# A minibinder for a DUF1330 protein, mutation by mutation

This site poses a mixed chemical problem. Oily side chains from the target's helices and strands lie close to charged groups and exposed backbone, so a binder has to cover the former without leaving the latter short of polar partners. The target is a DUF1330 domain-containing protein from Sphingomonadaceae, and the binder is an 85-residue helical minibinder. All structures and effects on binding described here come from computation, with none measured in the laboratory.

Target sequence: MAALMIIYMNITDDSWMESYFAEVPKLLAEYGAETIAGSRHIMRIEGAMPEPDRMAVLRFPSIDAIERFMADERYQPWRQERQRGAAAEIFVFDNAVKRGELA

Starting binder: SEEREREKREVLAKLRATRDELARRAAAAGSGEAALEEIRLDAGAAAFYLLFAFSEFLDEIIEVWKEYPGVPYLDEVRKQLERSR

Backbone model:
Amino acid sequence: MAALMIIYMNITDDSWMESYFAEVPKLLAEYGAETIAGSRHIMRIEGAMPEPDRMAVLRFPSIDAIERFMADERYQPWRQERQRGAAAEIFVFDNAVKRGELA
Amino acid sequence: SEEREREKREVLAKLRATRDELARRAAAAGSGEAALEEIRLDAGAAAFYLLFAFSEFLDEIIEVWKEYPGVPYLDEVRKQLERSR
Repeated sequence: MAALMIIYMNITDDSWMESYFAEVPKLLAEYGAETIAGSRHIMRIEGAMPEPDRMAVLRFPSIDAIERFMADERYQPWRQERQRGAAAEIFVFDNAVKRGELA
Repeated sequence: SEEREREKREVLAKLRATRDELARRAAAAGSGEAALEEIRLDAGAAAFYLLFAFSEFLDEIIEVWKEYPGVPYLDEVRKQLERSR
């Protein structure tokens, strides 16, 4: 079953991003991940959560694939650099219903 | 706004440079399987970053990629970007 990863991110230091995005997407591809959406221009419609600097949506083949990616030793140095320069909220859920099938 | 238009021009200029470099590497690689795979991975990484940071310019990004027909592996990147529309 496909799974979605939803990322909210506030960036305090962007010096990590160039090398991160040159390499981490290659590892993501090994886990079957695809970026389906992302934006730097976020508008709050409702609620009190601070607006993030970035939002992104990734799709993985399964929640297990997400868990294995997040635990991969090759990712850990990159994860630490991201955490130093950004505050992220990352949520995952199982997307058992494919888009377009409900219509 | 003038700031958003400047950002768009800068992103598209950088994208054209990346496209040109990937195309040049592909031409130099010929049929070298390892070199072509590395180019494909680099193109995929560029697509992830574009979608992560610059999806608001997705239509213009797709048009830049359409200007460069016939580069292997860039068709996969273009298809990925179009699927995210």

At the outset, the binder's helix 2 lies across the target's F21, P25, K26 and nearby strands. The loop after it meets the target's G38, R40 and H41, while helices 1 and 4 each add a salt bridge. Every step is compared with the current lead, the best design up to that point.

## Helices 1, 2 and 4

Q: Step 1 makes S84E, near the end of the binder's helix 4. How does it fare?

A: It ranks worse. The serine only grazes the target's T35 and I36, and the variant cannot be placed reliably on the target. A longer, charged side chain may fit poorly against this strand.

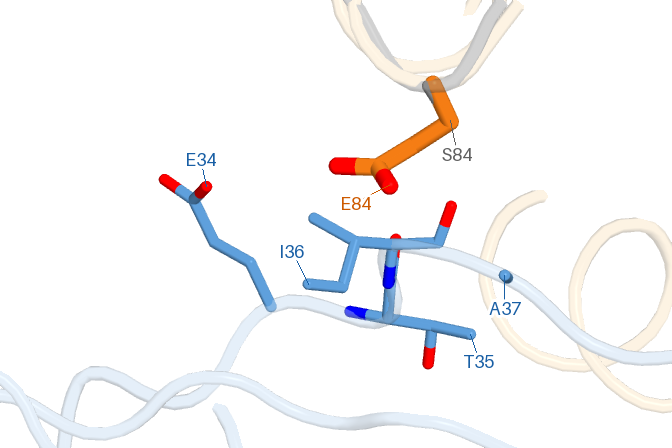
S84E overlaid on the earlier pose near target T35 and I36, with the old side chain gray, the new one orange and target residues blue. These views use one predicted model apiece and draw its polar contacts as dashes; a bond that most other predictions lack is treated as absent in the text.

Q: What comes of step 2, E7P in helix 1?

A: The design ranks worse. Binder E7 forms a salt bridge with the target's R40, and no dependable pose emerges with proline. Losing the charge or distorting the helix could each be responsible.

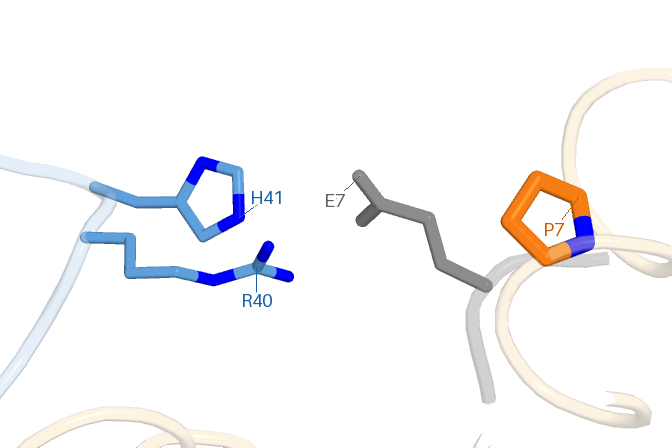
E7P overlaid on the earlier pose, beside target R40 and H41.

Q: Step 3 combines F48I/S55D, in helix 2 and the following loop. What happens?

A: The pair ranks worse, with an uncertain pose. Binder F48 rests against the target's P25, E34 and T35, while binder S55 hydrogen-bonds to the backbone of target G38. Isoleucine offers less surface and aspartate lacks the hydroxyl, but their effects cannot be separated.

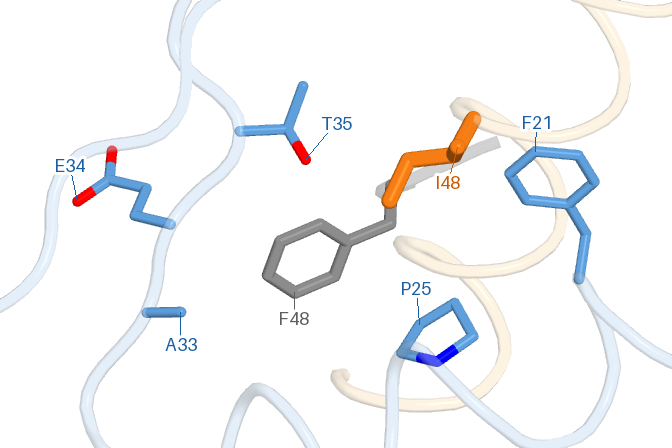
F48I with target F21, P25, E34 and T35.

Q: Where does A45F, in helix 2, leave the design in step 4?

A: It ranks worse. The binder's small alanine sits against target P25 and K26, and the variant finds no convincing placement. There is probably too little room for a ring.

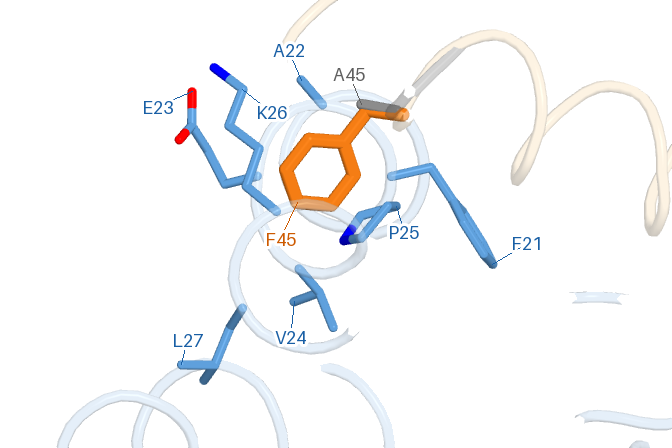
A45F overlaid on the earlier pose, near target A22, P25 and K26.

## The loop and the helices around it

Q: Step 5 reverses a loop charge with E56R. What is the result?

A: The reversal ranks worse and leaves the pose unresolved. Binder E56 touches and hydrogen-bonds to target H41. An arginine here may be repelled by the neighbouring target R40.

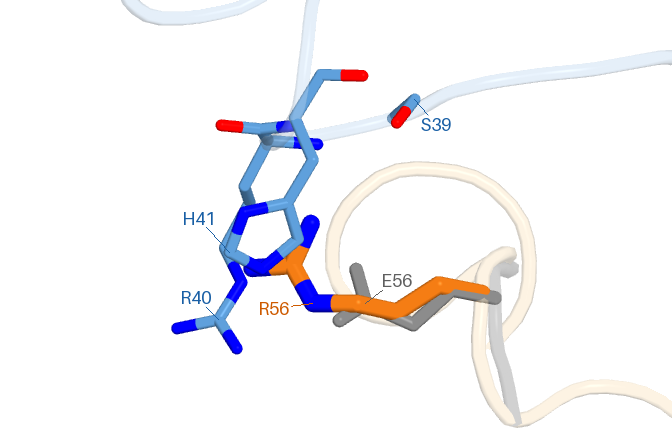
E56R overlaid on the earlier pose, beside target S39, R40 and H41.

Q: How do the tyrosines of A45Y/F54Y do in step 6?

A: Together they rank worse, without a trustworthy pose. Beforehand, binder A45 meets target P25 and K26, and binder F54 leans on target R40. Crowding at position 45 would agree with step 4, though this pair alone cannot establish the cause.

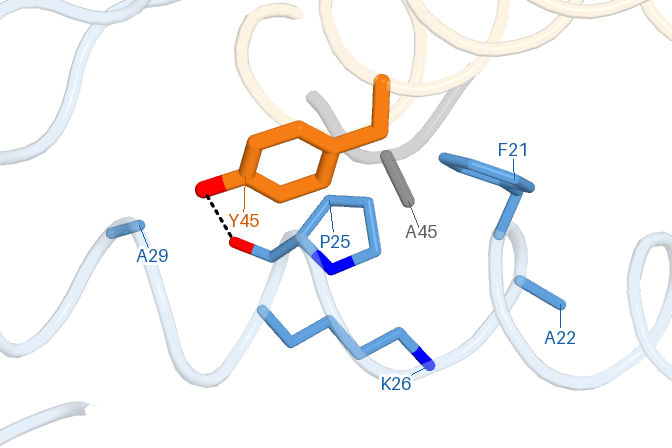
A45Y with target F21, A22, P25 and K26.

Q: Step 7 makes F48E/S84L, in helices 2 and 4. How does it compare?

A: It ranks worse, and its placement is unreliable. A charge replaces the binder ring that covers target P25, E34 and T35, and a leucine replaces the serine near target T35 and I36. Either mutation could contribute.

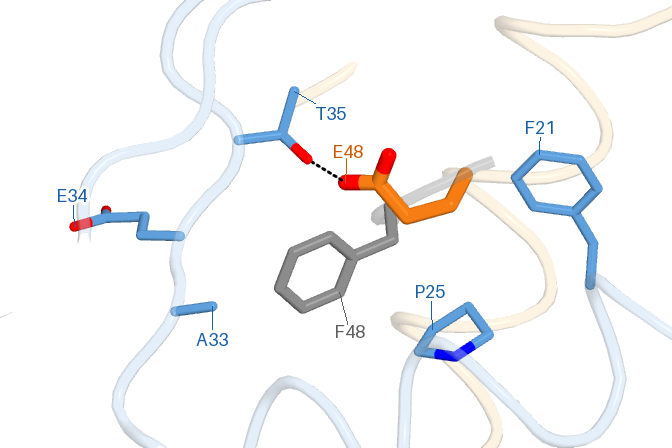
F48E with target F21, P25, E34 and T35.

Q: What does the loop mutation F54Y do alone in step 8?

A: It ranks far better and becomes the current lead. The ring still lies against target R40 and now also hydrogen-bonds to it, plausibly through the added hydroxyl. Binder Y49 gains a hydrogen bond to target R54, binder A53 gains contact with target R40, and binder E7 meets target H41 as binder E56 lets go of it. This result points to A45Y as the problem in step 6.

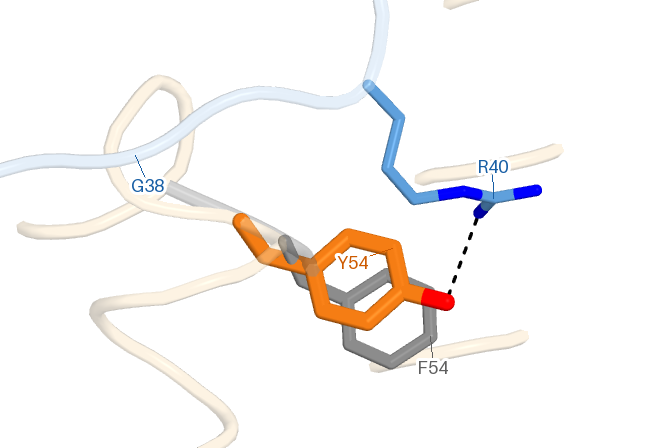
F54Y with target G38 and R40.

Q: With F54Y carried forward, step 9 makes S84V in helix 4. What follows?

A: The variant ranks far worse. Like serine, valine only brushes target T35 and I36. Elsewhere, the hydrogen bonds from binder Y49 to target R54 and from binder Y54 to target R40 disappear. The local contacts do not explain this, although every replacement tried at position 84 is larger than serine.

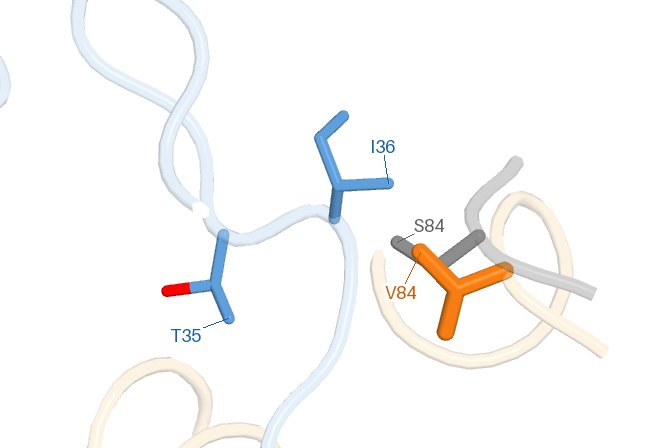
S84V with target T35 and I36.

## Along helix 2

Q: How does F52V, late in helix 2, fare in step 10?

A: It ranks far worse, with no credible pose. In the current lead, binder F52 nestles against target F21, A56 and L58, and its backbone hydrogen-bonds to that of target S39. Valine is also hydrophobic but probably too short to fill this space.

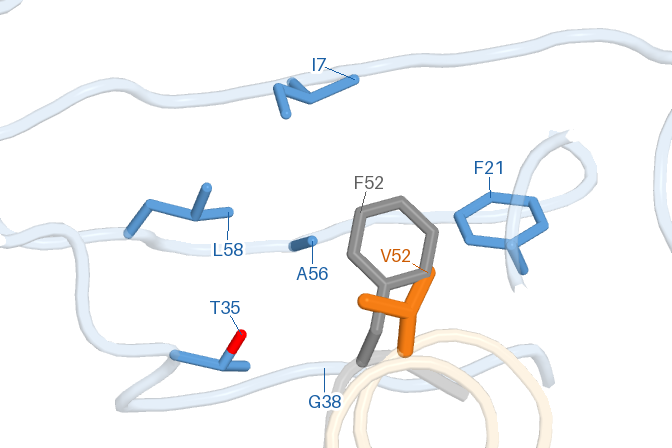
F52V with target I7, F21, A56 and L58.

Q: Step 11 puts a proline into helix 2 with E33P. What changes?

A: The design ranks about the same, so the current lead stays. Neither side chain makes lasting contact with the target, which may be why the swap matters so little.

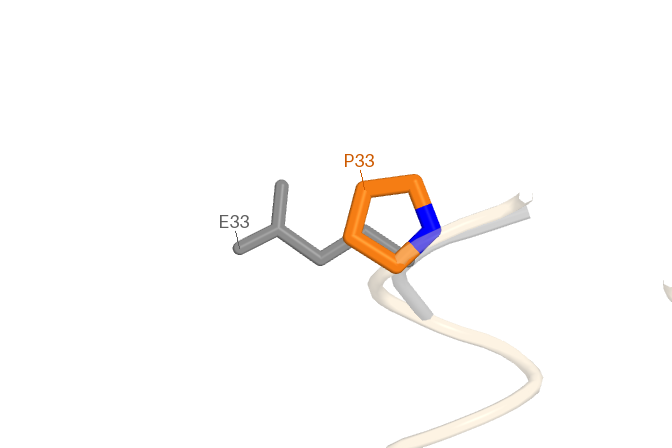
E33P, with no target residue near enough to be drawn.

Q: What is the effect of F48Q in step 12?

A: It ranks far worse, and the pose becomes uncertain. Binder F48 by now lies against target P25, L28 and L58, a nonpolar patch that likely suits glutamine poorly. Isoleucine and glutamate also appeared in lower-ranked designs, consistent with a preference for the large ring.

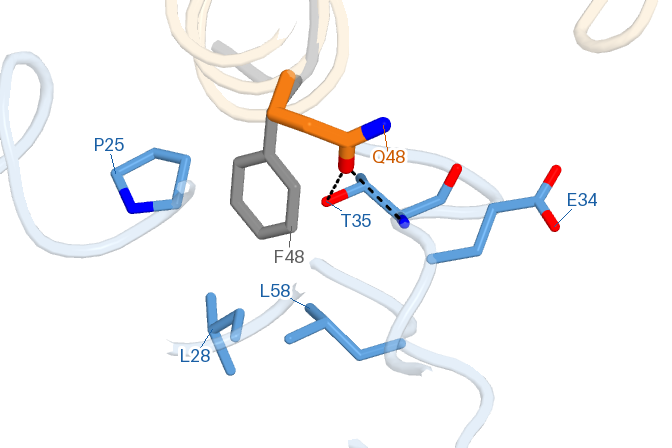
F48Q with target P25, L28, T35 and L58.

Q: Step 13 exchanges an acid for a base with D42K. How does it rank?

A: Far worse. Binder D42 forms a salt bridge with target K26, and the variant has no well-defined placement. Lysine facing lysine presumably turns attraction into repulsion.

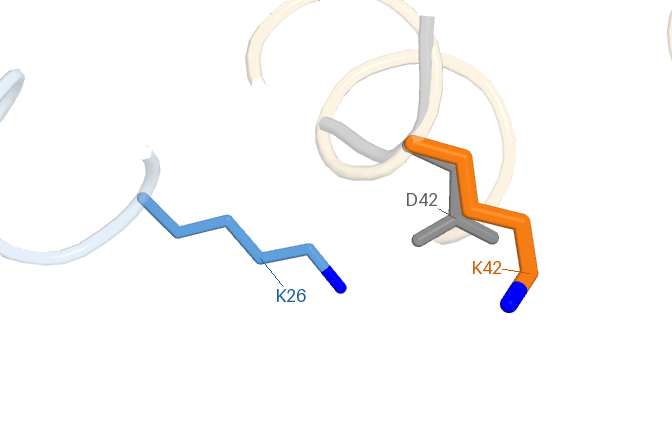
D42K overlaid on the earlier pose, beside target K26.

Q: And F52K, in step 14?

A: This also ranks far worse, without a reliable pose. Lysine has length, but would bring a charge to the spot where the binder's ring covers target F21, A56 and L58. Taken with valine, it suggests that both bulk and nonpolar character matter.

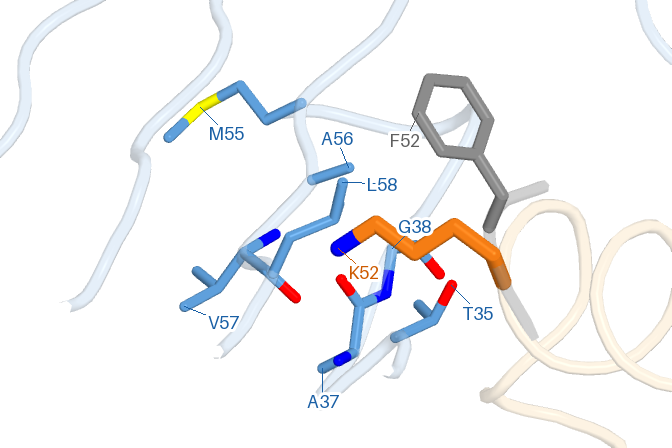
F52K overlaid on the earlier pose, near target T35, A37, A56 and L58.

Q: Step 15 trades one ring for another with Y49H. What happens?

A: The trade ranks far worse. Histidine keeps the contact with target F21 but loses tyrosine's hydrogen bond to target R54, and binder E7 and S55 lose contact with target H41 and A37, respectively. The smaller ring may lack the reach or surface needed here.

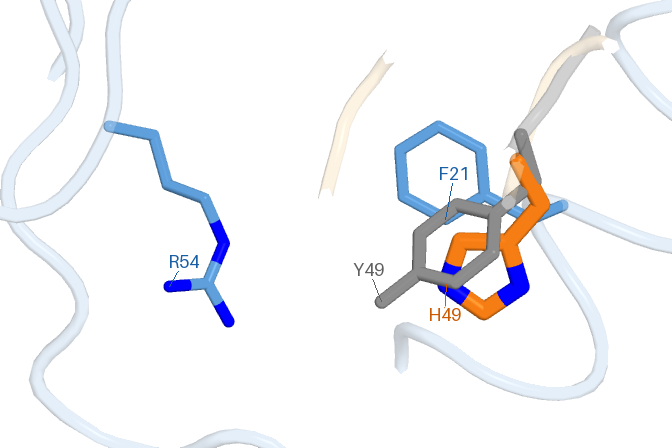
Y49H with target F21 and R54.

## Beside the target's strands

Q: How does R83Y, in helix 4, do in step 16?

A: It ranks worse. Binder R83, salt-bridged to target E34 at the start, only skims it in the current lead, and tyrosine makes no persistent contact. Even a loosely held positive charge may help near that glutamate.

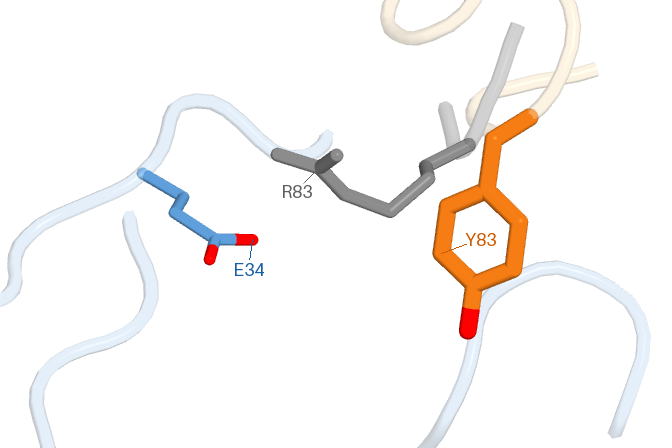
R83Y with target E34.

Q: Step 17 makes A53I, at the end of helix 2. What is the outcome?

A: It ranks far worse. Isoleucine touches target R40 as alanine does, but the surroundings shift. Binder E56 regains target H41, while binder E7 loses it, binder Y49 loses its bond to target R54, and binder S55 leaves target A37. A branched, oily side chain may sit awkwardly near the target's arginines.

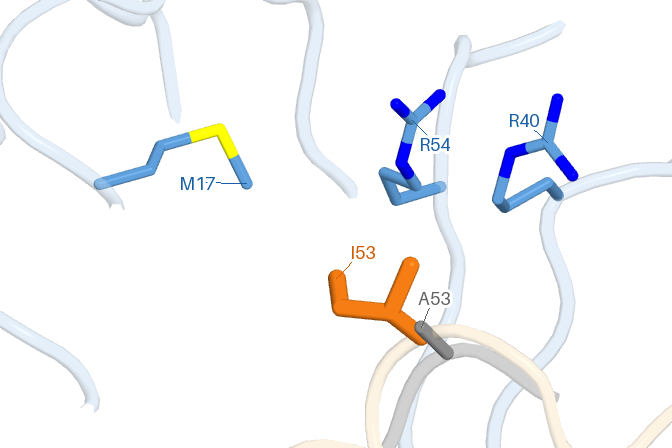
A53I with target M17, R40 and R54.

Q: Step 18 swaps isomers in helix 2 with L51I. Where does that land?

A: It ranks better and becomes the current lead. Isoleucine retains both the contact with target T35 and the backbone hydrogen bond to target G38. Binder F48 and F52 now reach T35 too, suggesting that the different branching seats the helix more snugly.

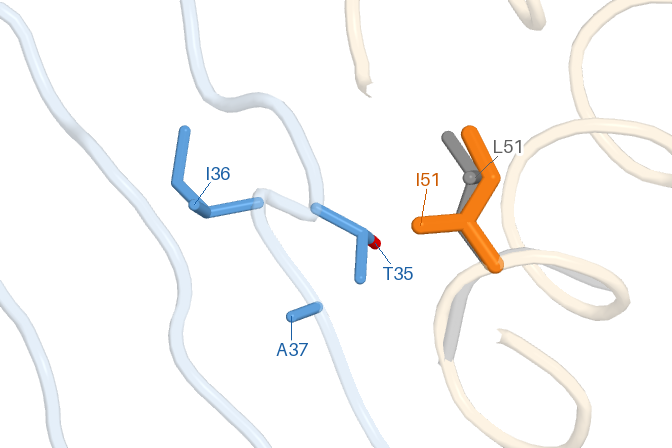
L51I with target T35, I36 and A37.

Q: On top of F54Y and L51I, step 19 makes R19L/A53E, in helices 1 and 2. How does it fare?

A: The pair ranks better and is kept. Binder position 19 has no regular contact with the target before or after. Binder E53 forms a salt bridge with target R54 and a hydrogen bond to target R40 that involves backbone. Binder F48, I51 and F52 gain contact with target F21, A37 and R54, respectively, while binder Y49 gives up its bond to target R54 and binder E7 leaves target H41.

An acid plausibly suits these arginines better than isoleucine does, but neither mutation is tested alone, so the credit stays with the pair.

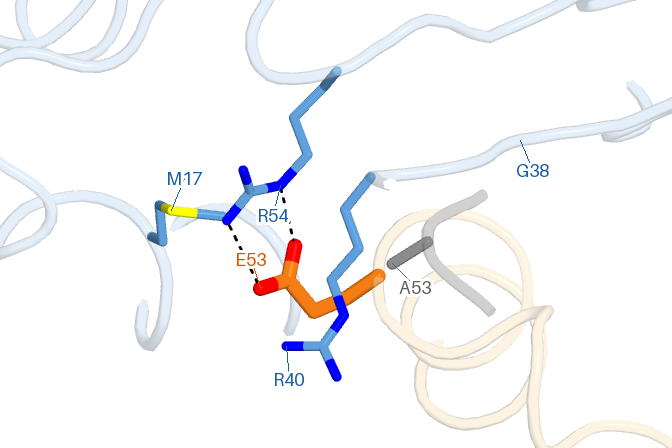
A53E with target M17, G38, R40 and R54.

## The whole interface

The best design overall carries R19L/L51I/A53E/F54Y. It ranks far better than the start, and its interface is predicted with confidence.

Final binder: SEEREREKREVLAKLRATLDELARRAAAAGSGEAALEEIRLDAGAAAFYLIFEYSEFLDEIIEVWKEYPGVPYLDEVRKQLERSR

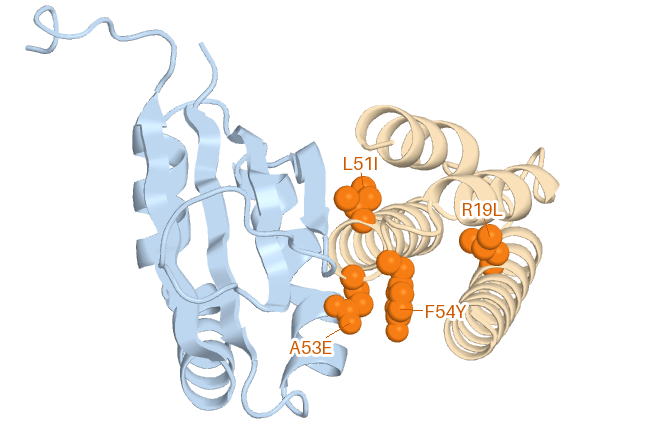
The final complex, with the target pale blue, the binder pale orange and side chains that differ from the start as orange spheres.

The predictions favor an aromatic centre on helix 2. Binder F48 and F52 cover the nonpolar surface around target F21, P25, L28, A56 and L58, with Y49 alongside and I51 against target T35 and A37. Smaller or more polar replacements for these rings fare poorly. Binder position 45, facing target P25, appears to need a small side chain.

Around that centre, the predictions favor complementary charges and hydrogen bonds. Acids at binder positions 7, 42, 53 and 56 face the target's R40, K26, R54 and H41, and binder R83 pairs with target E34. Tyrosine is preferred to phenylalanine at binder position 54, beside target R40, although the final model retains the contact without the hydrogen bond. Serines at binder positions 55 and 84 bond to the backbone of target G38 and T35.

For the best predicted binding, avoid positive charges at binder positions 42 and 56, rings at 45, isoleucine at 53, proline at 7, and larger side chains at 84.